Minibinder design against a RanBP2-type domain

A surface that mixes exposed aromatic rings, charged side chains and loop backbone poses a chemical problem: a binder must cover the greasy parts without stranding polar groups that it takes out of water. The target here, a RanBP2-type domain-containing protein from Alteromonadaceae, offers such a site across its helices and a neighboring loop. All structures and effects on binding below are computational judgments, drawn from a structure prediction model's rating of the interface rather than from measurement.

Target sequence: MPLFYYDAQVFKVYQIKQLLDDAQIPCVVKNDFAQGAIGELSPIDSAPEVWLVDESWRPRAQQRVDDFLAEQVALADDEDWQCAQCHEDNEANFGICWSCQTTR

Starting binder, with three helices and 81 residues: SLARKAELVEEMMIQGQRMLDEIQEKYPEEGKEVIKELEDFLELVVDYYKTKDDSLLDEIIEQYKRVRRKVKAFKKEMANQ

Every mutation is in the binder. Each variant is built on and compared with the current lead, initially the starting design.

The first variant combines Arg4→Ile and Asp21→Glu in helix 1. Arg4 touches target Ile96 and hydrogen-bonds to target Thr103 and the Gln101 backbone, while Asp21 has no lasting partner. The variant is predicted to bind better and becomes the current lead. Ile4 keeps only the Ile96 contact, and the longer Glu21 reaches a salt bridge with target Lys12. Either could explain the gain.

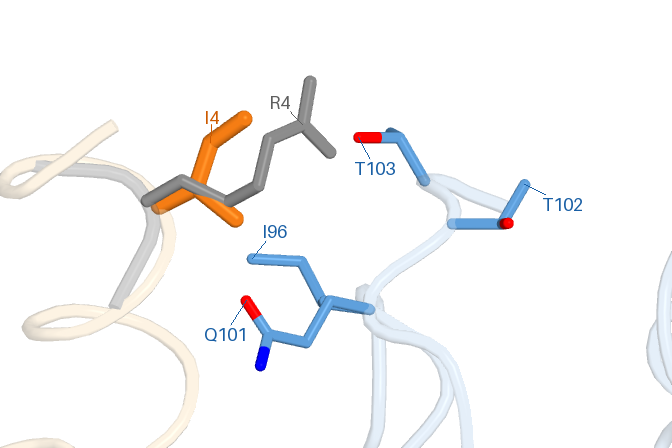
Arg4→Ile near target Ile96, Gln101 and Thr103, with the old side chain gray, the new one orange and target residues blue. In every panel, a dashed line is a polar contact in that particular model; the text follows the consensus of the predictions, so the two can differ.

Ile14→Leu and Arg18→Ala alter the middle of helix 1. Ile14 rests on target Phe68 and Gln72; Arg18 hydrogen-bonds to target Gln72 and Asn93 and touches Ala76. The predicted effect is negative. Leu14 retains only Phe68, and Ala18 reaches nothing, so the lost arginine network is a plausible cost.

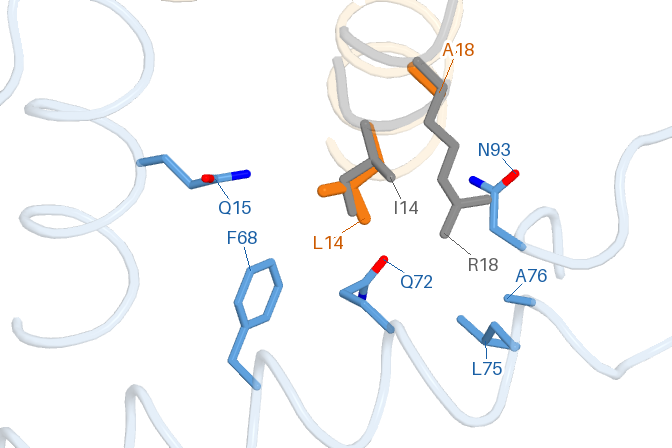
Ile14→Leu and Arg18→Ala near target Phe68, Gln72, Ala76 and Asn93.

Glu11→Lys comes with Arg68→Asn in helix 3. Glu11 lies against target Phe94 and hydrogen-bonds to the backbone of target Gly95 and Ile96, while its own backbone bonds to target Asn93. Arg68 bonds to the target's Asp89 backbone, pairs with Glu91 and leans on Trp98. This variant is inferior by the score. Lys11 loses the Gly95 and Ile96 bonds, probably because an amine cannot accept from backbone NH groups, and Asn68 keeps only Trp98.

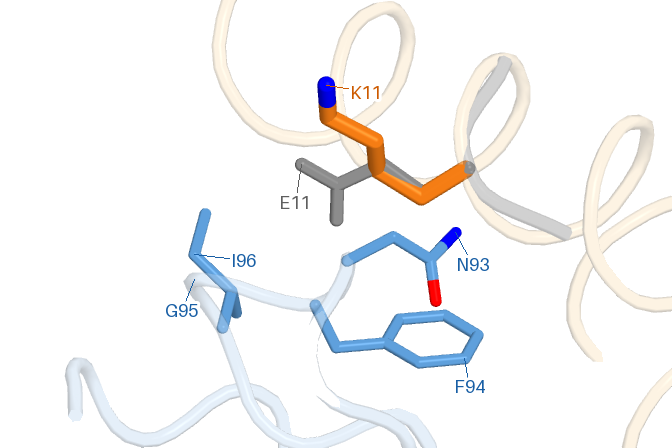
Glu11→Lys beside target Asn93, Phe94, Gly95 and Ile96.

Leu8→Phe and Glu11→Ala change the leucine nestled among target Phe94, Ile96, Trp98 and Gln101, and the loop-binding glutamate. The pair is predicted to bind far worse. Phe8 adds target Cys97, but Ala11 cannot hold the Gly95 and Ile96 backbone. Binder Glu7 and Met12 also lose contacts, suggesting a disturbed fit.

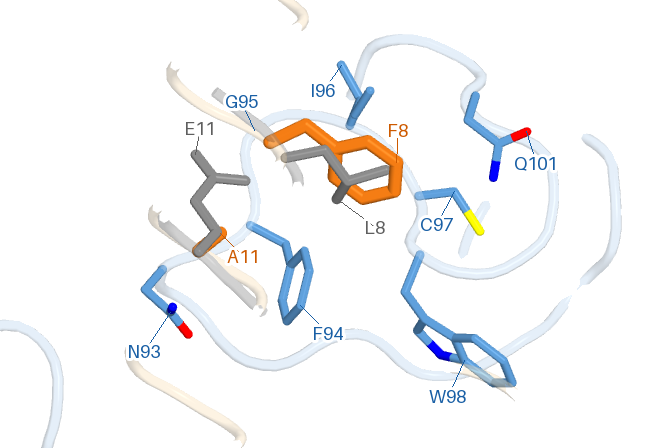
Leu8→Phe and Glu11→Ala against the target loop from Asn93 to Trp98.

In Ile4→Asn with Tyr49→Asn, the old residues touch target Ile96 and, from helix 2, target Tyr14 and Gln18, respectively. The predicted effect is negative. Asn4 still meets Ile96, but Asn49 reaches only Tyr14. Small polar amides probably cover these surfaces less well.

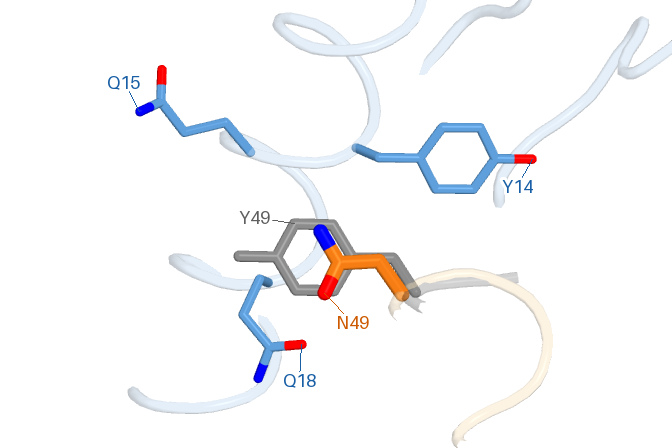
Tyr49→Asn near target Tyr14 and Gln18.

Glu11→Asp shortens the acid that holds the target loop, and Lys72→His replaces a helix 3 lysine paired with target Glu91. Predicted binding is about unchanged, and the current lead stays. Asp11 keeps the Gly95 bond but not the Ile96 bond, and His72 only grazes Glu91. A shorter carboxylate apparently suffices here, and the lysine's salt bridge seems dispensable.

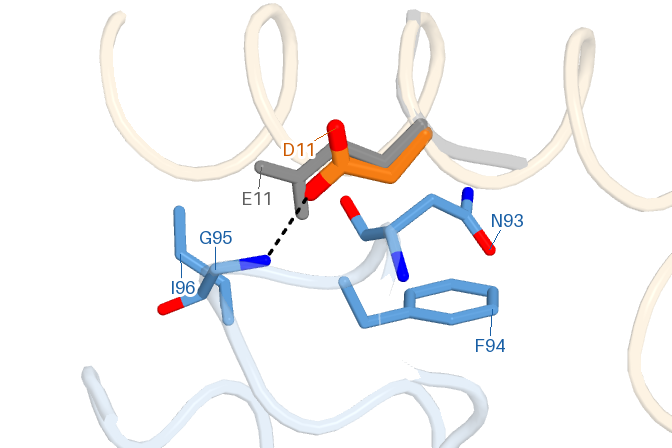
Glu11→Asp beside target Asn93, Phe94, Gly95 and Ile96.

Leu8→Ile and Tyr49→Thr affect the residues lying against the target's Phe94–Gln101 stretch and its Tyr14 and Gln18. By the score, the result is inferior. Ile8 loses Gln101 and Thr49 loses Gln18, perhaps because these β-branched side chains have less reach.

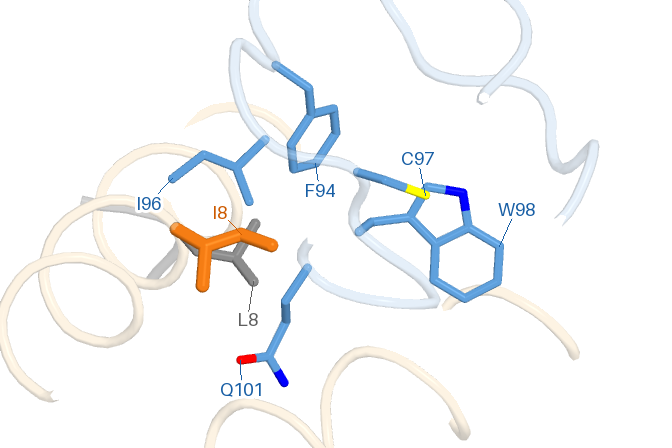
Leu8→Ile among target Phe94, Ile96, Trp98 and Gln101.

Glu10→Val and Glu11→Val remove two acids, one close to the like-charged target Asp22 and one bonded to the target loop. The variant is predicted to bind worse. Val10 has no partner, and Val11 touches target Asn93 and Phe94 without hydrogen bonding. That loss likely outweighs any relief of repulsion.

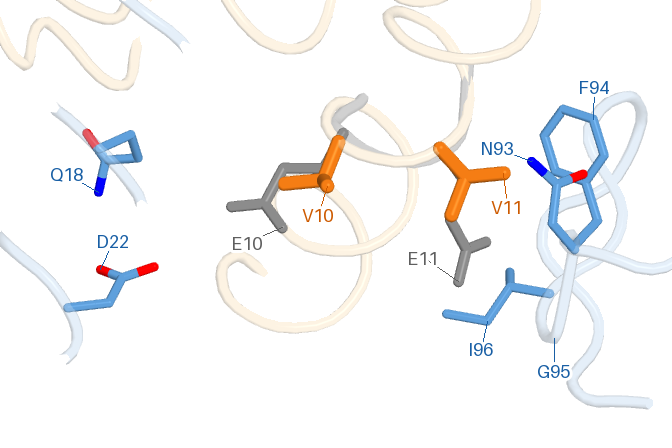
Glu10→Val and Glu11→Val near target Asp22 and Asn93 through Ile96.

Glu11→Leu and Arg68→Val replace the residues bonded to the target's loop backbone and to its Asp89 and Glu91. The predicted effect is strongly negative. Leu11 touches only target Phe94 and Val68 only target Trp98, while binder Arg18 loses its bond to target Asn93. Nonpolar contact seems a poor substitute for these polar links.

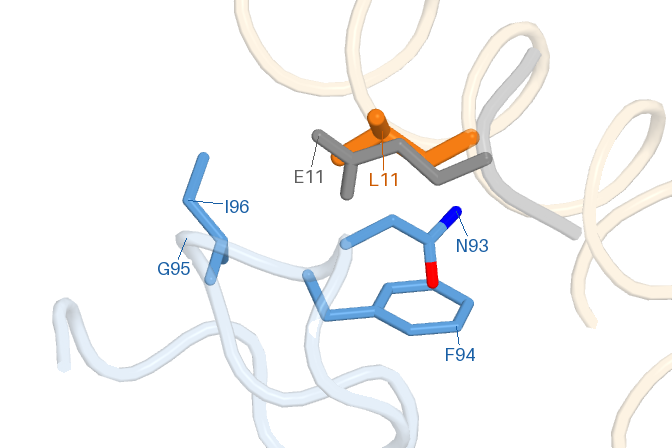
Glu11→Leu beside target Asn93, Phe94, Gly95 and Ile96.

Leu8→Phe is next paired with Arg68→Met; both old residues touch target Trp98, and the arginine also binds target Asp89 and Glu91. The design is far inferior by the score. Phe8 retains only target Ile96, Met68 loses touch with the target, and binder Ile4 and Glu7 leave Ile96. The loop appears to sit differently against the binder.

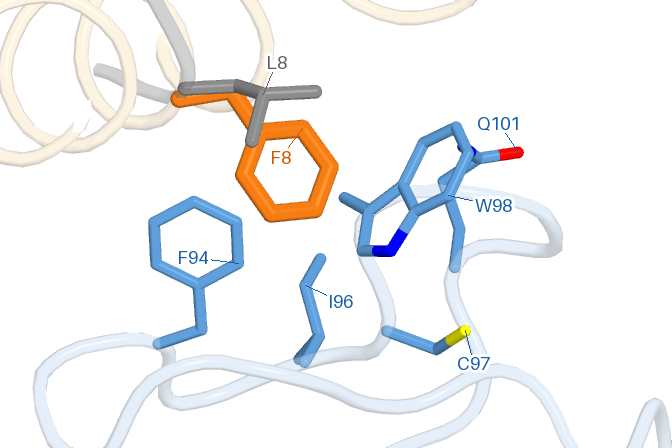
Leu8→Phe near target Phe94, Ile96, Trp98 and Gln101.

Glu11→Tyr and Arg68→Tyr put rings in place of the charges that engage target Gly95, Ile96, Asp89 and Glu91. This variant is predicted to bind far worse. Tyr11 covers Gly95 and Ile96 without bonding to them, and Tyr68 keeps only target Trp98. Bulk apparently cannot replace the missing bonds.

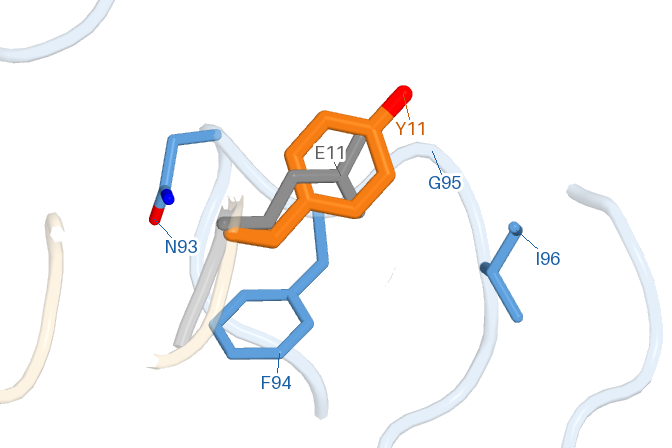
Glu11→Tyr against target Asn93, Phe94, Gly95 and Ile96.

Glu11→Met and Arg18→Asp change two helix 1 residues that both bond to target Asn93, with the glutamate also holding the adjoining backbone and the arginine target Gln72. The predicted effect is negative. Met11 lies along target Gly95 and Ile96 without bonding to them, and Asp18, probably too short, contacts nothing.

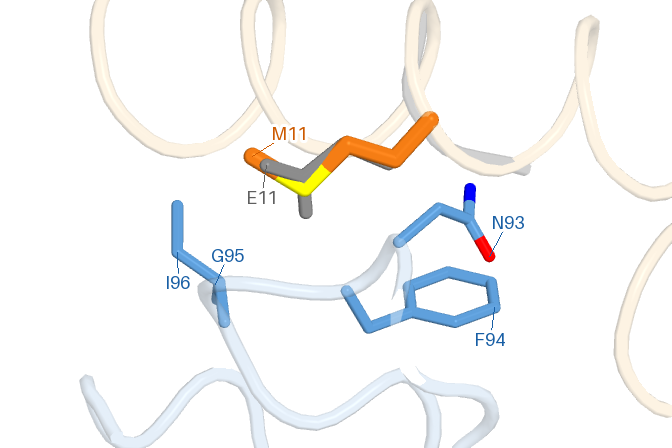
Glu11→Met alongside target Asn93, Phe94, Gly95 and Ile96.

Glu11→Asp returns at the target loop, now with Gln15→Leu, where the binder's glutamine touches target Glu91 and Phe94. The combination is inferior by the score. Asp11 again bonds to target Gly95 and Leu15 keeps both neighbors, but binder Arg18 loses its bond to target Asn93. Since Asp11 was tolerated earlier, suspicion falls on a greasy leucine beside charged Glu91, though it is not tested alone.

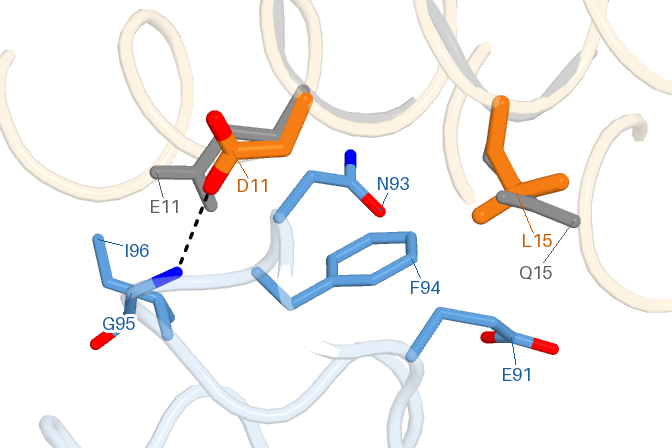
Glu11→Asp and Gln15→Leu near target Glu91, Asn93, Phe94 and Gly95.

Leu8→Phe, at the target's hydrophobic loop, is combined with Lys65→Tyr. Lys65, in helix 3, lies along target Trp98 and Ser99 and bonds to the Ser99 backbone. The pair is predicted to bind far worse. Tyr65 loses Ser99, Phe8 trades target Gln101 for Cys97, and binder Glu11 loses its bond to target Gly95. Crowding could be displacing the loop.

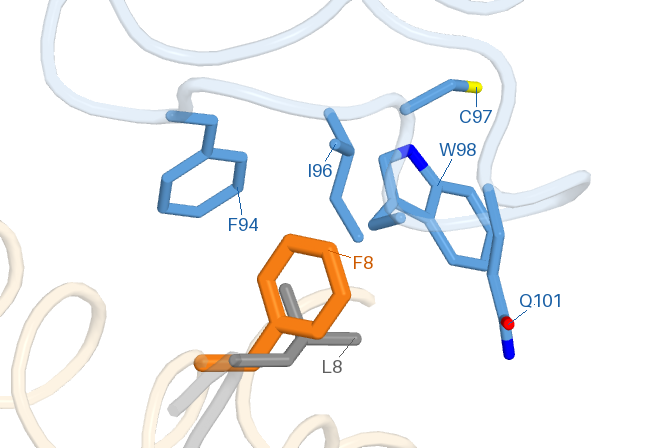
Leu8→Phe among target Phe94, Ile96, Cys97 and Trp98.

Ile14→Val and Tyr64→Ser shrink side chains that meet target Phe68 and Gln72 and, from helix 3, target Phe94 and Trp98. The predicted effect is negative. Val14 only brushes its neighbors and Ser64 no longer reaches the target, which probably leaves aromatic surface uncovered.

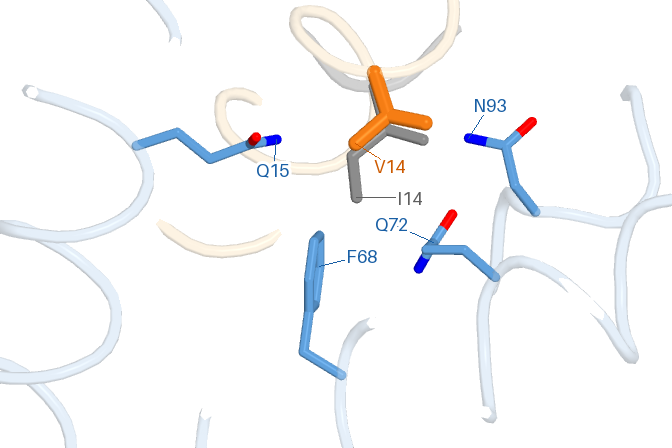
Ile14→Val near target Gln15, Phe68, Gln72 and Asn93.

Leu8→Phe with Lys72→Ile changes the leucine against the target loop and the lysine paired with target Glu91. By the score, this variant is inferior. Ile72 touches target Trp98 instead. Phe8 adds target Cys97, but binder Ile4, Glu7 and Glu11 lose their links to target Ile96. Every Phe8 variant costs neighboring contacts, suggesting that the ring is too bulky, although it never appears alone.

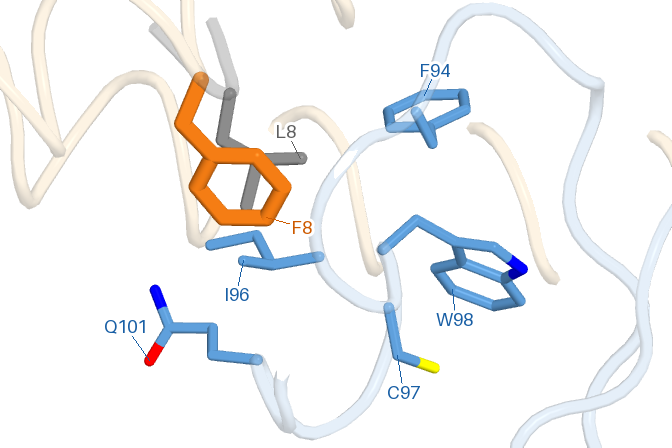
Leu8→Phe against target Phe94, Ile96, Cys97, Trp98 and Gln101.

Glu10→Lys and Gly16→Ala alter the acid near target Asp22 and a helix 1 glycine with no target partner. The variant is predicted to bind better and becomes the current lead. Lys10 forms a salt bridge with Asp22, turning likely repulsion into attraction. Ala16 makes no target contact but may steady the helix, so the credit cannot be divided.

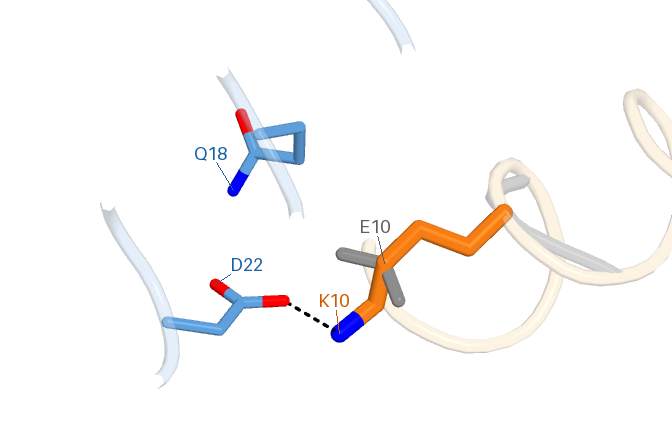
Glu10→Lys near target Gln18 and Asp22.

Arg18→Gln and Lys65→Asn replace the hydrogen-bonding partners of target Gln72 and Asn93 and of target Ser99. The predicted effect is strongly negative. Gln18 only skims Gln72, Asn65 keeps just target Trp98, and binder Lys72 loses its salt bridge to target Glu91. The shorter, neutral amides seem unable to span these gaps.

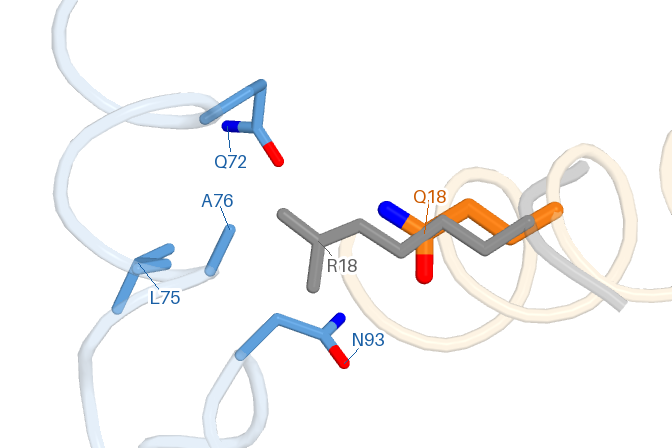
Arg18→Gln near target Gln72, Ala76 and Asn93.

The best design overall carries Arg4→Ile, Glu10→Lys, Gly16→Ala and Asp21→Glu. It is far superior to the start by the score, and its interface is predicted with confidence.

Final binder: SLAIKAELVKEMMIQAQRMLEEIQEKYPEEGKEVIKELEDFLELVVDYYKTKDDSLLDEIIEQYKRVRRKVKAFKKEMANQ

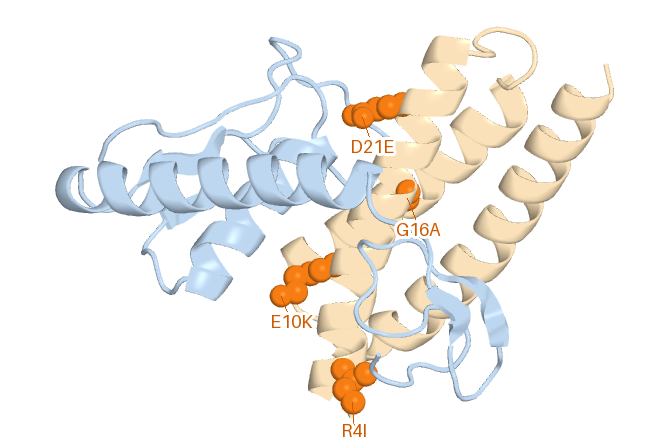
The final complex, with the target pale blue, the binder pale orange and side chains that differ from the start as orange spheres.

Because the mutations come in pairs, preferences at single positions are inferences. At the target's Phe94–Trp98 loop, the predictions favor nonpolar cover from binder Ile4, Leu8 and Tyr64, together with a carboxylate at position 11 to accept backbone hydrogen bonds. Glutamate serves there, and aspartate can be tolerated. Along the target's helices, they favor binder Ile14 against Phe68 and Tyr49 against Tyr14 and Gln18.

The predictions also favor long, basic binder side chains: Arg18 for target Gln72 and Asn93, Lys65 for target Ser99, and Arg68 for target Asp89 and Glu91. Complementary charges accompany both gains, with binder Lys10 facing target Asp22 and binder Glu21 facing target Lys12. They disfavor phenylalanine at binder position 8, nonpolar, aromatic or basic residues at 11, leucine at 15, and shorter side chains at 18, 49, 64 and 68.